The target is the KANL3/Tex30 alpha/beta hydrolase-like domain-containing protein from bacteria.

Target sequence: MGKARKVRDEVLLALETPVLFVQGTRDRLCPLETLGEVRARMSAPNELFVVETGDHSLQVTKTHTKQTGVTQAESDAAVLAAIEAFLAQAAE

Starting nanobody, numbered sequentially: QVQLQESGGGLVQAGGSLRLSCAASGRTSSIGFMGWFRQAPGKEREFVATIDWSTGKAYYTDSVKGRFTISRDNAKNTVYLQMNSLKPDDTAVYYCAALPRIYFLSADPERYAYWGQGTQVTVSS

A model of the two together, with the target as the first chain:
């Protein structure tokens, strides 16, 4: 249950610098539930930005695009904006 | 804790218009998107439209594009759904819902943390 990340969990738990996680809901390598458990145990400030239907490369599904009208370019731009906001906050 | 309060539902003939409102109160800084789902009798709740709380960019399901317009008034923490050219198939309970800002857009009602009570929209033929 998340054992594939055991070594990385120790590194994340030891971090003291702020961390931004950008996670797709279809990312099979790092399920959101597992990530949530690690984030709760970290002492470092951390934030999460979730891309609905995003896979490991943050590609959204055609079904999601049809249901909402969102484009891949718009999803990518939102990720970049979240990164920019996080970096601006961390520089303070 | 975000509280949502809807208004503006009612009965209208096909081809008519209605405007729904949804006011948010409480910790509105936690909202990423605010918008609308609807549920017709015997059907699952379905995504209708949402607006990015910070940018004002709107997103719509295909069946309402060109007929519905979502907008926001950030000074009042309120979103509006202008529904034009209404069809009997638009008959449903309309729910206002707010998506936490950690998500970029979702059509999955289970991602939405805050919900209004619902307002009935009935479109007669």

All structures and effects on binding described here come from computation rather than experiment.

## Mutant 1

Ala107His is predicted to impair binding. In the nanobody's CDR3, Ala107 rests against the target's helical Gln67, whereas the mutant cannot be placed reliably. A polar ring may fit this spot poorly. The starting sequence remains the working design.

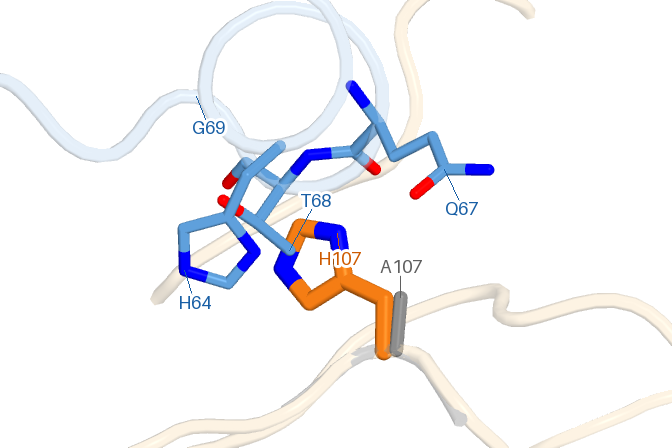
Ala107His overlaid on the earlier pose near target His64, Gln67 and Thr68, with the old side chain gray, the new one orange and target residues blue. Throughout, dashed lines are the polar contacts of just the one model drawn; the text counts only contacts that most of the models share.

## Mutant 2

With Tyr103Trp + Ala107Ile, the modelled interaction gets stronger, and both CDR3 changes enter the working design. Trp103 keeps tyrosine's contact with target Val50 and also reaches Thr25, while Ile107 still touches target Gln67. The backbone of binder Leu105 gains a hydrogen bond to target His64, although framework Phe47 and Thr61 lose their contacts with Gln67. More nonpolar surface may help, but neither change can be credited separately.

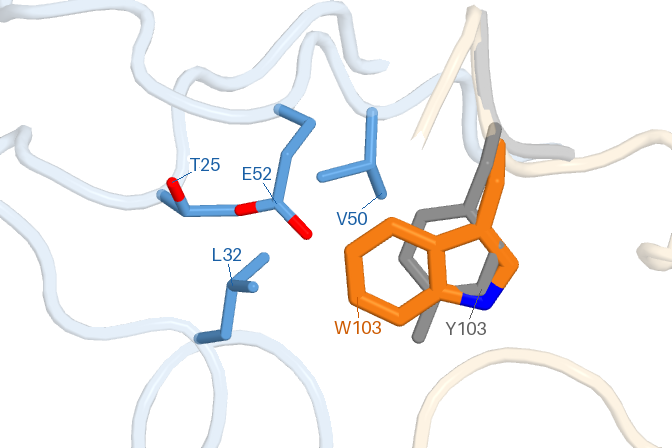
Tyr103Trp beside target Thr25, Leu32, Val50 and Glu52.

## Mutant 3

Tyr59Thr + Arg111Ser is far less likely to bind, by the model. In the working design, CDR2 Tyr59 lies against target Val70, and CDR3 Arg111 forms a salt bridge with target Glu52. Serine cannot supply that charge, a plausible reason why no dependable pose emerges, though Thr59 may contribute.

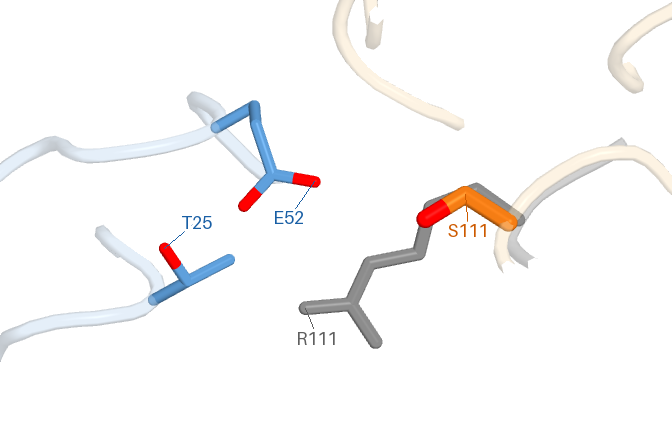
Arg111Ser superimposed on the earlier pose, with target Thr25 and Glu52.

## Mutant 4

The predicted effect of Ile102Thr + Ile107Ser is strongly negative. CDR3 Ile102 touches target Leu48 and makes a backbone hydrogen bond with Val50, on a target strand, while Ile107 meets target Gln67. Smaller, polar side chains probably weaken the packing at one or both sites, and the mutant's position becomes uncertain.

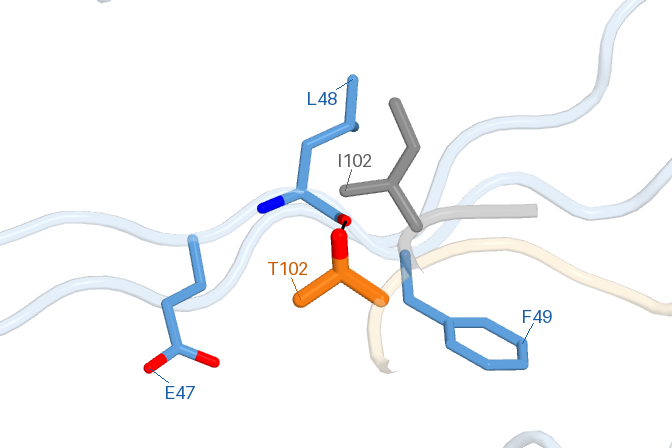
Ile102Thr near target Glu47, Leu48 and Phe49.

## Mutant 5

Phe104Trp weakens the modelled interaction and is set aside. Like phenylalanine at this CDR3 position, tryptophan contacts target Phe49, Val70, Ser75 and Ala78 and keeps the backbone hydrogen bond to Val50. It even adds a backbone bond to target Glu52. The contacts do not explain the decline, though the larger ring may be awkward between strand and helix.

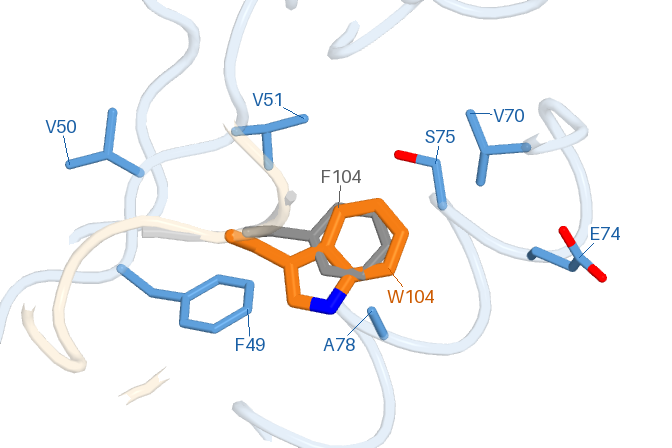
Phe104Trp among target Phe49, Val50, Val70, Ser75 and Ala78.

## Mutant 6

Met34Val + Ile102Leu is predicted to impair binding severely, leaving no trustworthy pose. CDR1 Met34 has no lasting target contact, so any effect there is probably indirect. Leu102 stays hydrophobic but lacks isoleucine's beta branch, which may favor the extended backbone that pairs with target Val50. Either change could be responsible.

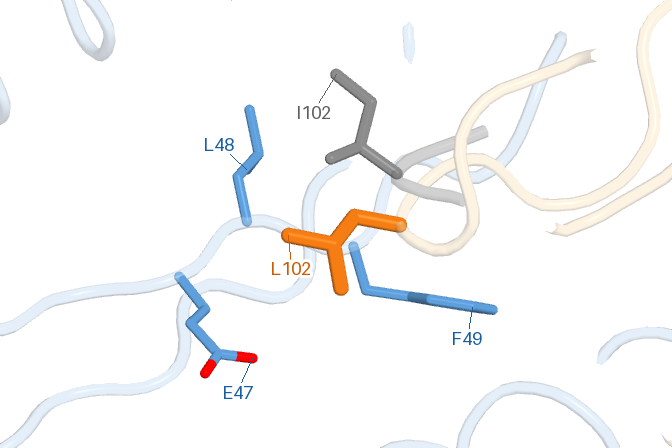
Ile102Leu alongside target Glu47, Leu48 and Phe49.

## Mutant 7

For Lys57Arg + Leu105Lys, the modelled interaction gets much weaker and the binding arrangement is unresolved. CDR2 Lys57 forms a salt bridge with target Glu74, which arginine could in principle preserve. CDR3 Leu105 nestles against target Thr68 and Val70, so a charge on this largely nonpolar patch is the likelier problem.

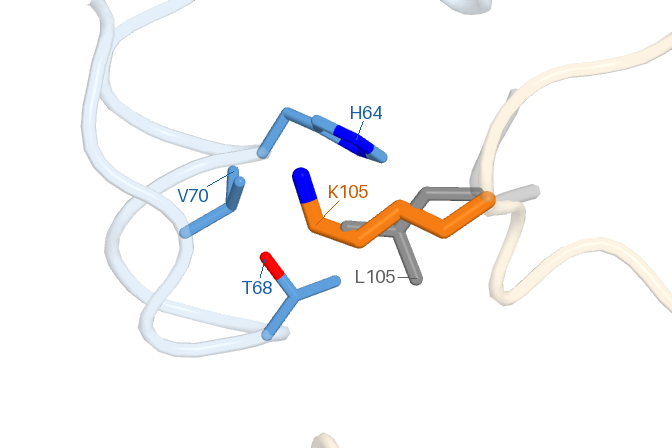
Leu105Lys laid onto the earlier pose, facing target His64, Thr68 and Val70.

## Mutant 8

Arg101Tyr + Leu105Tyr makes the nanobody much less likely to bind, by the model, and no clear pose is found. CDR3 Arg101 only grazes target Phe49, so it has little direct contact to lose. Tyrosine at 105 may not reproduce leucine's fit against target Thr68 and Val70, although the two changes cannot be separated.

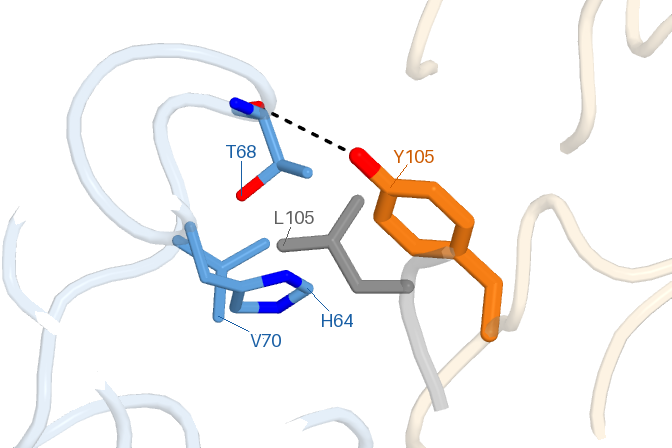
Leu105Tyr next to target His64, Thr68 and Val70.

## Mutant 9

Phe104Thr is predicted to improve binding and joins the working design. Threonine gives up the ring's contacts with target Val70, Ser75 and Ala78, but retains Phe49 and the backbone bond to Val50. It also touches target Val51 and hydrogen-bonds to the Glu52 backbone. Elsewhere, binder Arg111 settles against target Thr25 and Glu52, while binder Leu105 loses its bond to target His64.

Taken with the tryptophan result, this suggests that a compact, beta-branched residue with a hydroxyl suits the target strand better than a bulky ring.

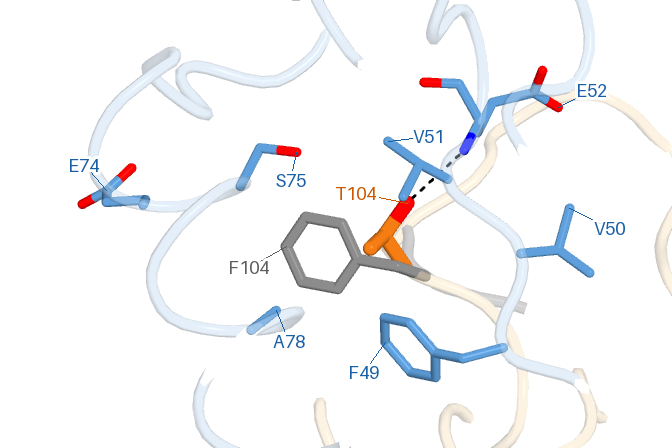
Phe104Thr with target Phe49, Val50, Val51, Glu52, Ser75 and Ala78.

## Mutant 10

Leu105Thr has a large negative predicted effect. Leucine's packing against target Thr68 and Val70 gives way to an uncertain pose. This single change shows that position 105 matters in itself, probably because the patch needs leucine's reach and nonpolar shape.

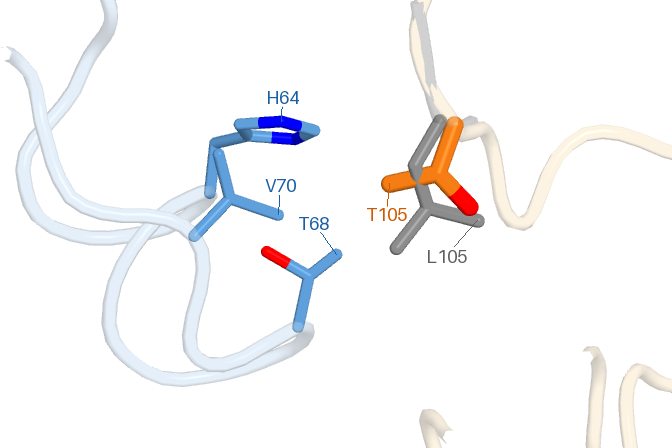
Leu105Thr near target His64, Thr68 and Val70.

## Mutant 11

Trp103Val + Ser106Arg greatly weakens the modelled interaction, and the nanobody finds no convincing placement. Valine is probably too small to span target Thr25 and Val50 as tryptophan does. CDR3 Ser106 hydrogen-bonds to target Glu52, and arginine, despite its complementary charge, may be too long for that close contact.

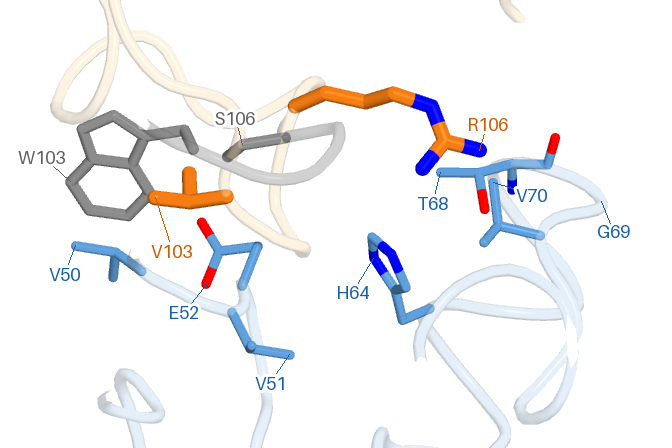
Trp103Val + Ser106Arg overlaid on the earlier pose, with target Val50, Val51, Glu52, His64, Thr68 and Val70.

## Mutant 12

By the model, Leu105Ile + Arg111Tyr is far less likely to bind, and its pose is unreliable. Tyr111 cannot replace arginine's salt bridge with target Glu52. Ile105 branches closer to the backbone than leucine and may meet target Thr68 and Val70 less well. Either could account for the decline.

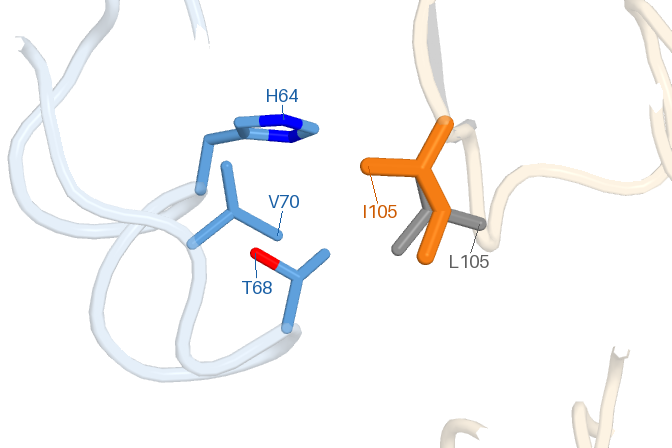
Leu105Ile beside target His64, Thr68 and Val70.

## Mutant 13

Trp103Ala + Ser106Asn is predicted to impair binding heavily. Alanine removes the ring that covers target Thr25 and Val50, while asparagine alters the size and geometry of the hydrogen-bonding partner for target Glu52. Again the mutant cannot be positioned with confidence, and again positions 103 and 106 change together, so their roles stay entangled.

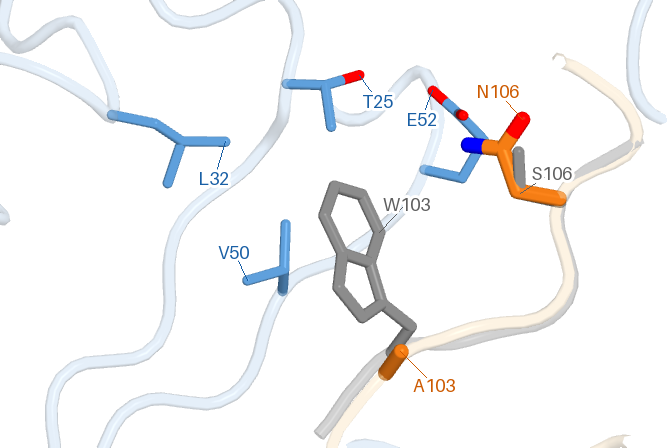
Trp103Ala + Ser106Asn superimposed on the earlier pose, near target Thr25, Leu32, Val50 and Glu52.

## Mutant 14

The predicted effect of Arg101Asn + Leu105Ala is sharply negative, with no well-defined complex. Arg101 merely brushes target Phe49, whereas shortening Leu105 removes most of the side chain that meets target Thr68 and Val70. Given the result for Leu105Thr alone, lost packing is the more plausible cause.

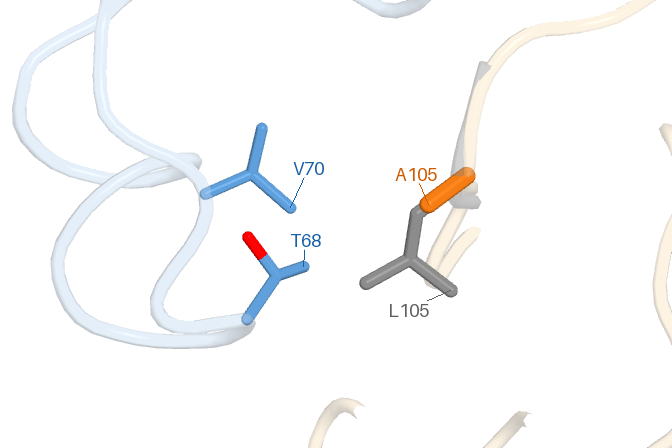
Leu105Ala opposite target Thr68 and Val70.

## Mutant 15

With Lys57Ser + Ile107Phe, the modelled interaction becomes far weaker and the pose is left in doubt. Ser57 forfeits the salt bridge to target Glu74. Phe107 brings a ring to the site where isoleucine touches target Gln67, and may fit poorly, as histidine seems to. The individual costs are unknown.

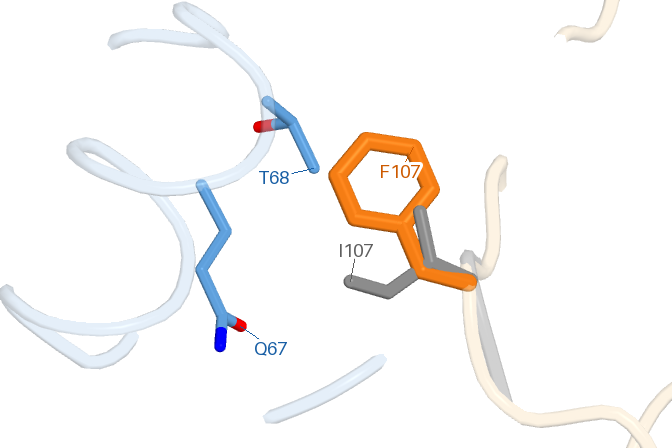
Ile107Phe laid onto the earlier pose by target Gln67 and Thr68.

## Mutant 16

Asp52Tyr + Tyr59Val is more likely to bind, by the model, and both CDR2 changes are kept. Binder Asp52 makes no consistent target contact, while Tyr52 lightly touches target Val70. Position 59 shifts its packing from target Val70 to Thr68, and binder Ile102 loses contact with target Leu48. These modest shifts do not clearly explain the gain or assign it to either change. They do show that position 59 can do without a ring, which casts further suspicion on Arg111Ser in mutant 3.

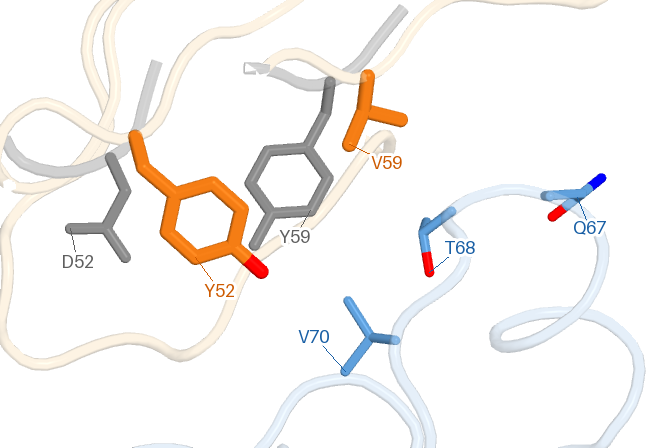
Asp52Tyr + Tyr59Val near target Gln67, Thr68 and Val70.

## What the target favors

Mutant 16 is the best design overall, carrying Asp52Tyr + Tyr59Val + Tyr103Trp + Phe104Thr + Ala107Ile. It is far more likely to bind than the starting nanobody, by the model, although confidence in its interface is only moderate.

Final sequence: QVQLQESGGGLVQAGGSLRLSCAASGRTSSIGFMGWFRQAPGKEREFVATIYWSTGKAVYTDSVKGRFTISRDNAKNTVYLQMNSLKPDDTAVYYCAALPRIWTLSIDPERYAYWGQGTQVTVSS

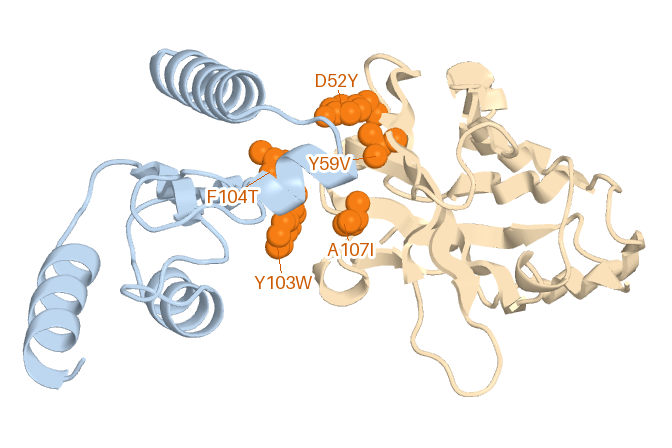
The final complex, with the target pale blue, the binder pale orange and side chains that differ from the start as orange spheres.

The predictions favor a CDR3 that runs along the target strand, with binder Ile102 and Thr104 making backbone hydrogen bonds to target Val50. Position 104 does best with compact threonine, and position 105 with leucine against target Thr68, its backbone again bonded to target His64 in the final design. Single changes support both preferences.

Evidence mostly from paired changes favors a broad aromatic at 103 over target Thr25 and Val50, an aliphatic residue at 107 against target Gln67, and tyrosine at 52 together with valine at 59. It also favors keeping Lys57 opposite target Glu74, and Ser106 and Arg111 beside target Glu52. Binder Asp108 sits near that same glutamate, a possible repulsion that remains untested.

The predictions argue against bulky rings at 104 or 107, replacing Ile102 or Leu105, shrinking Trp103, enlarging Ser106, and giving up either salt bridge.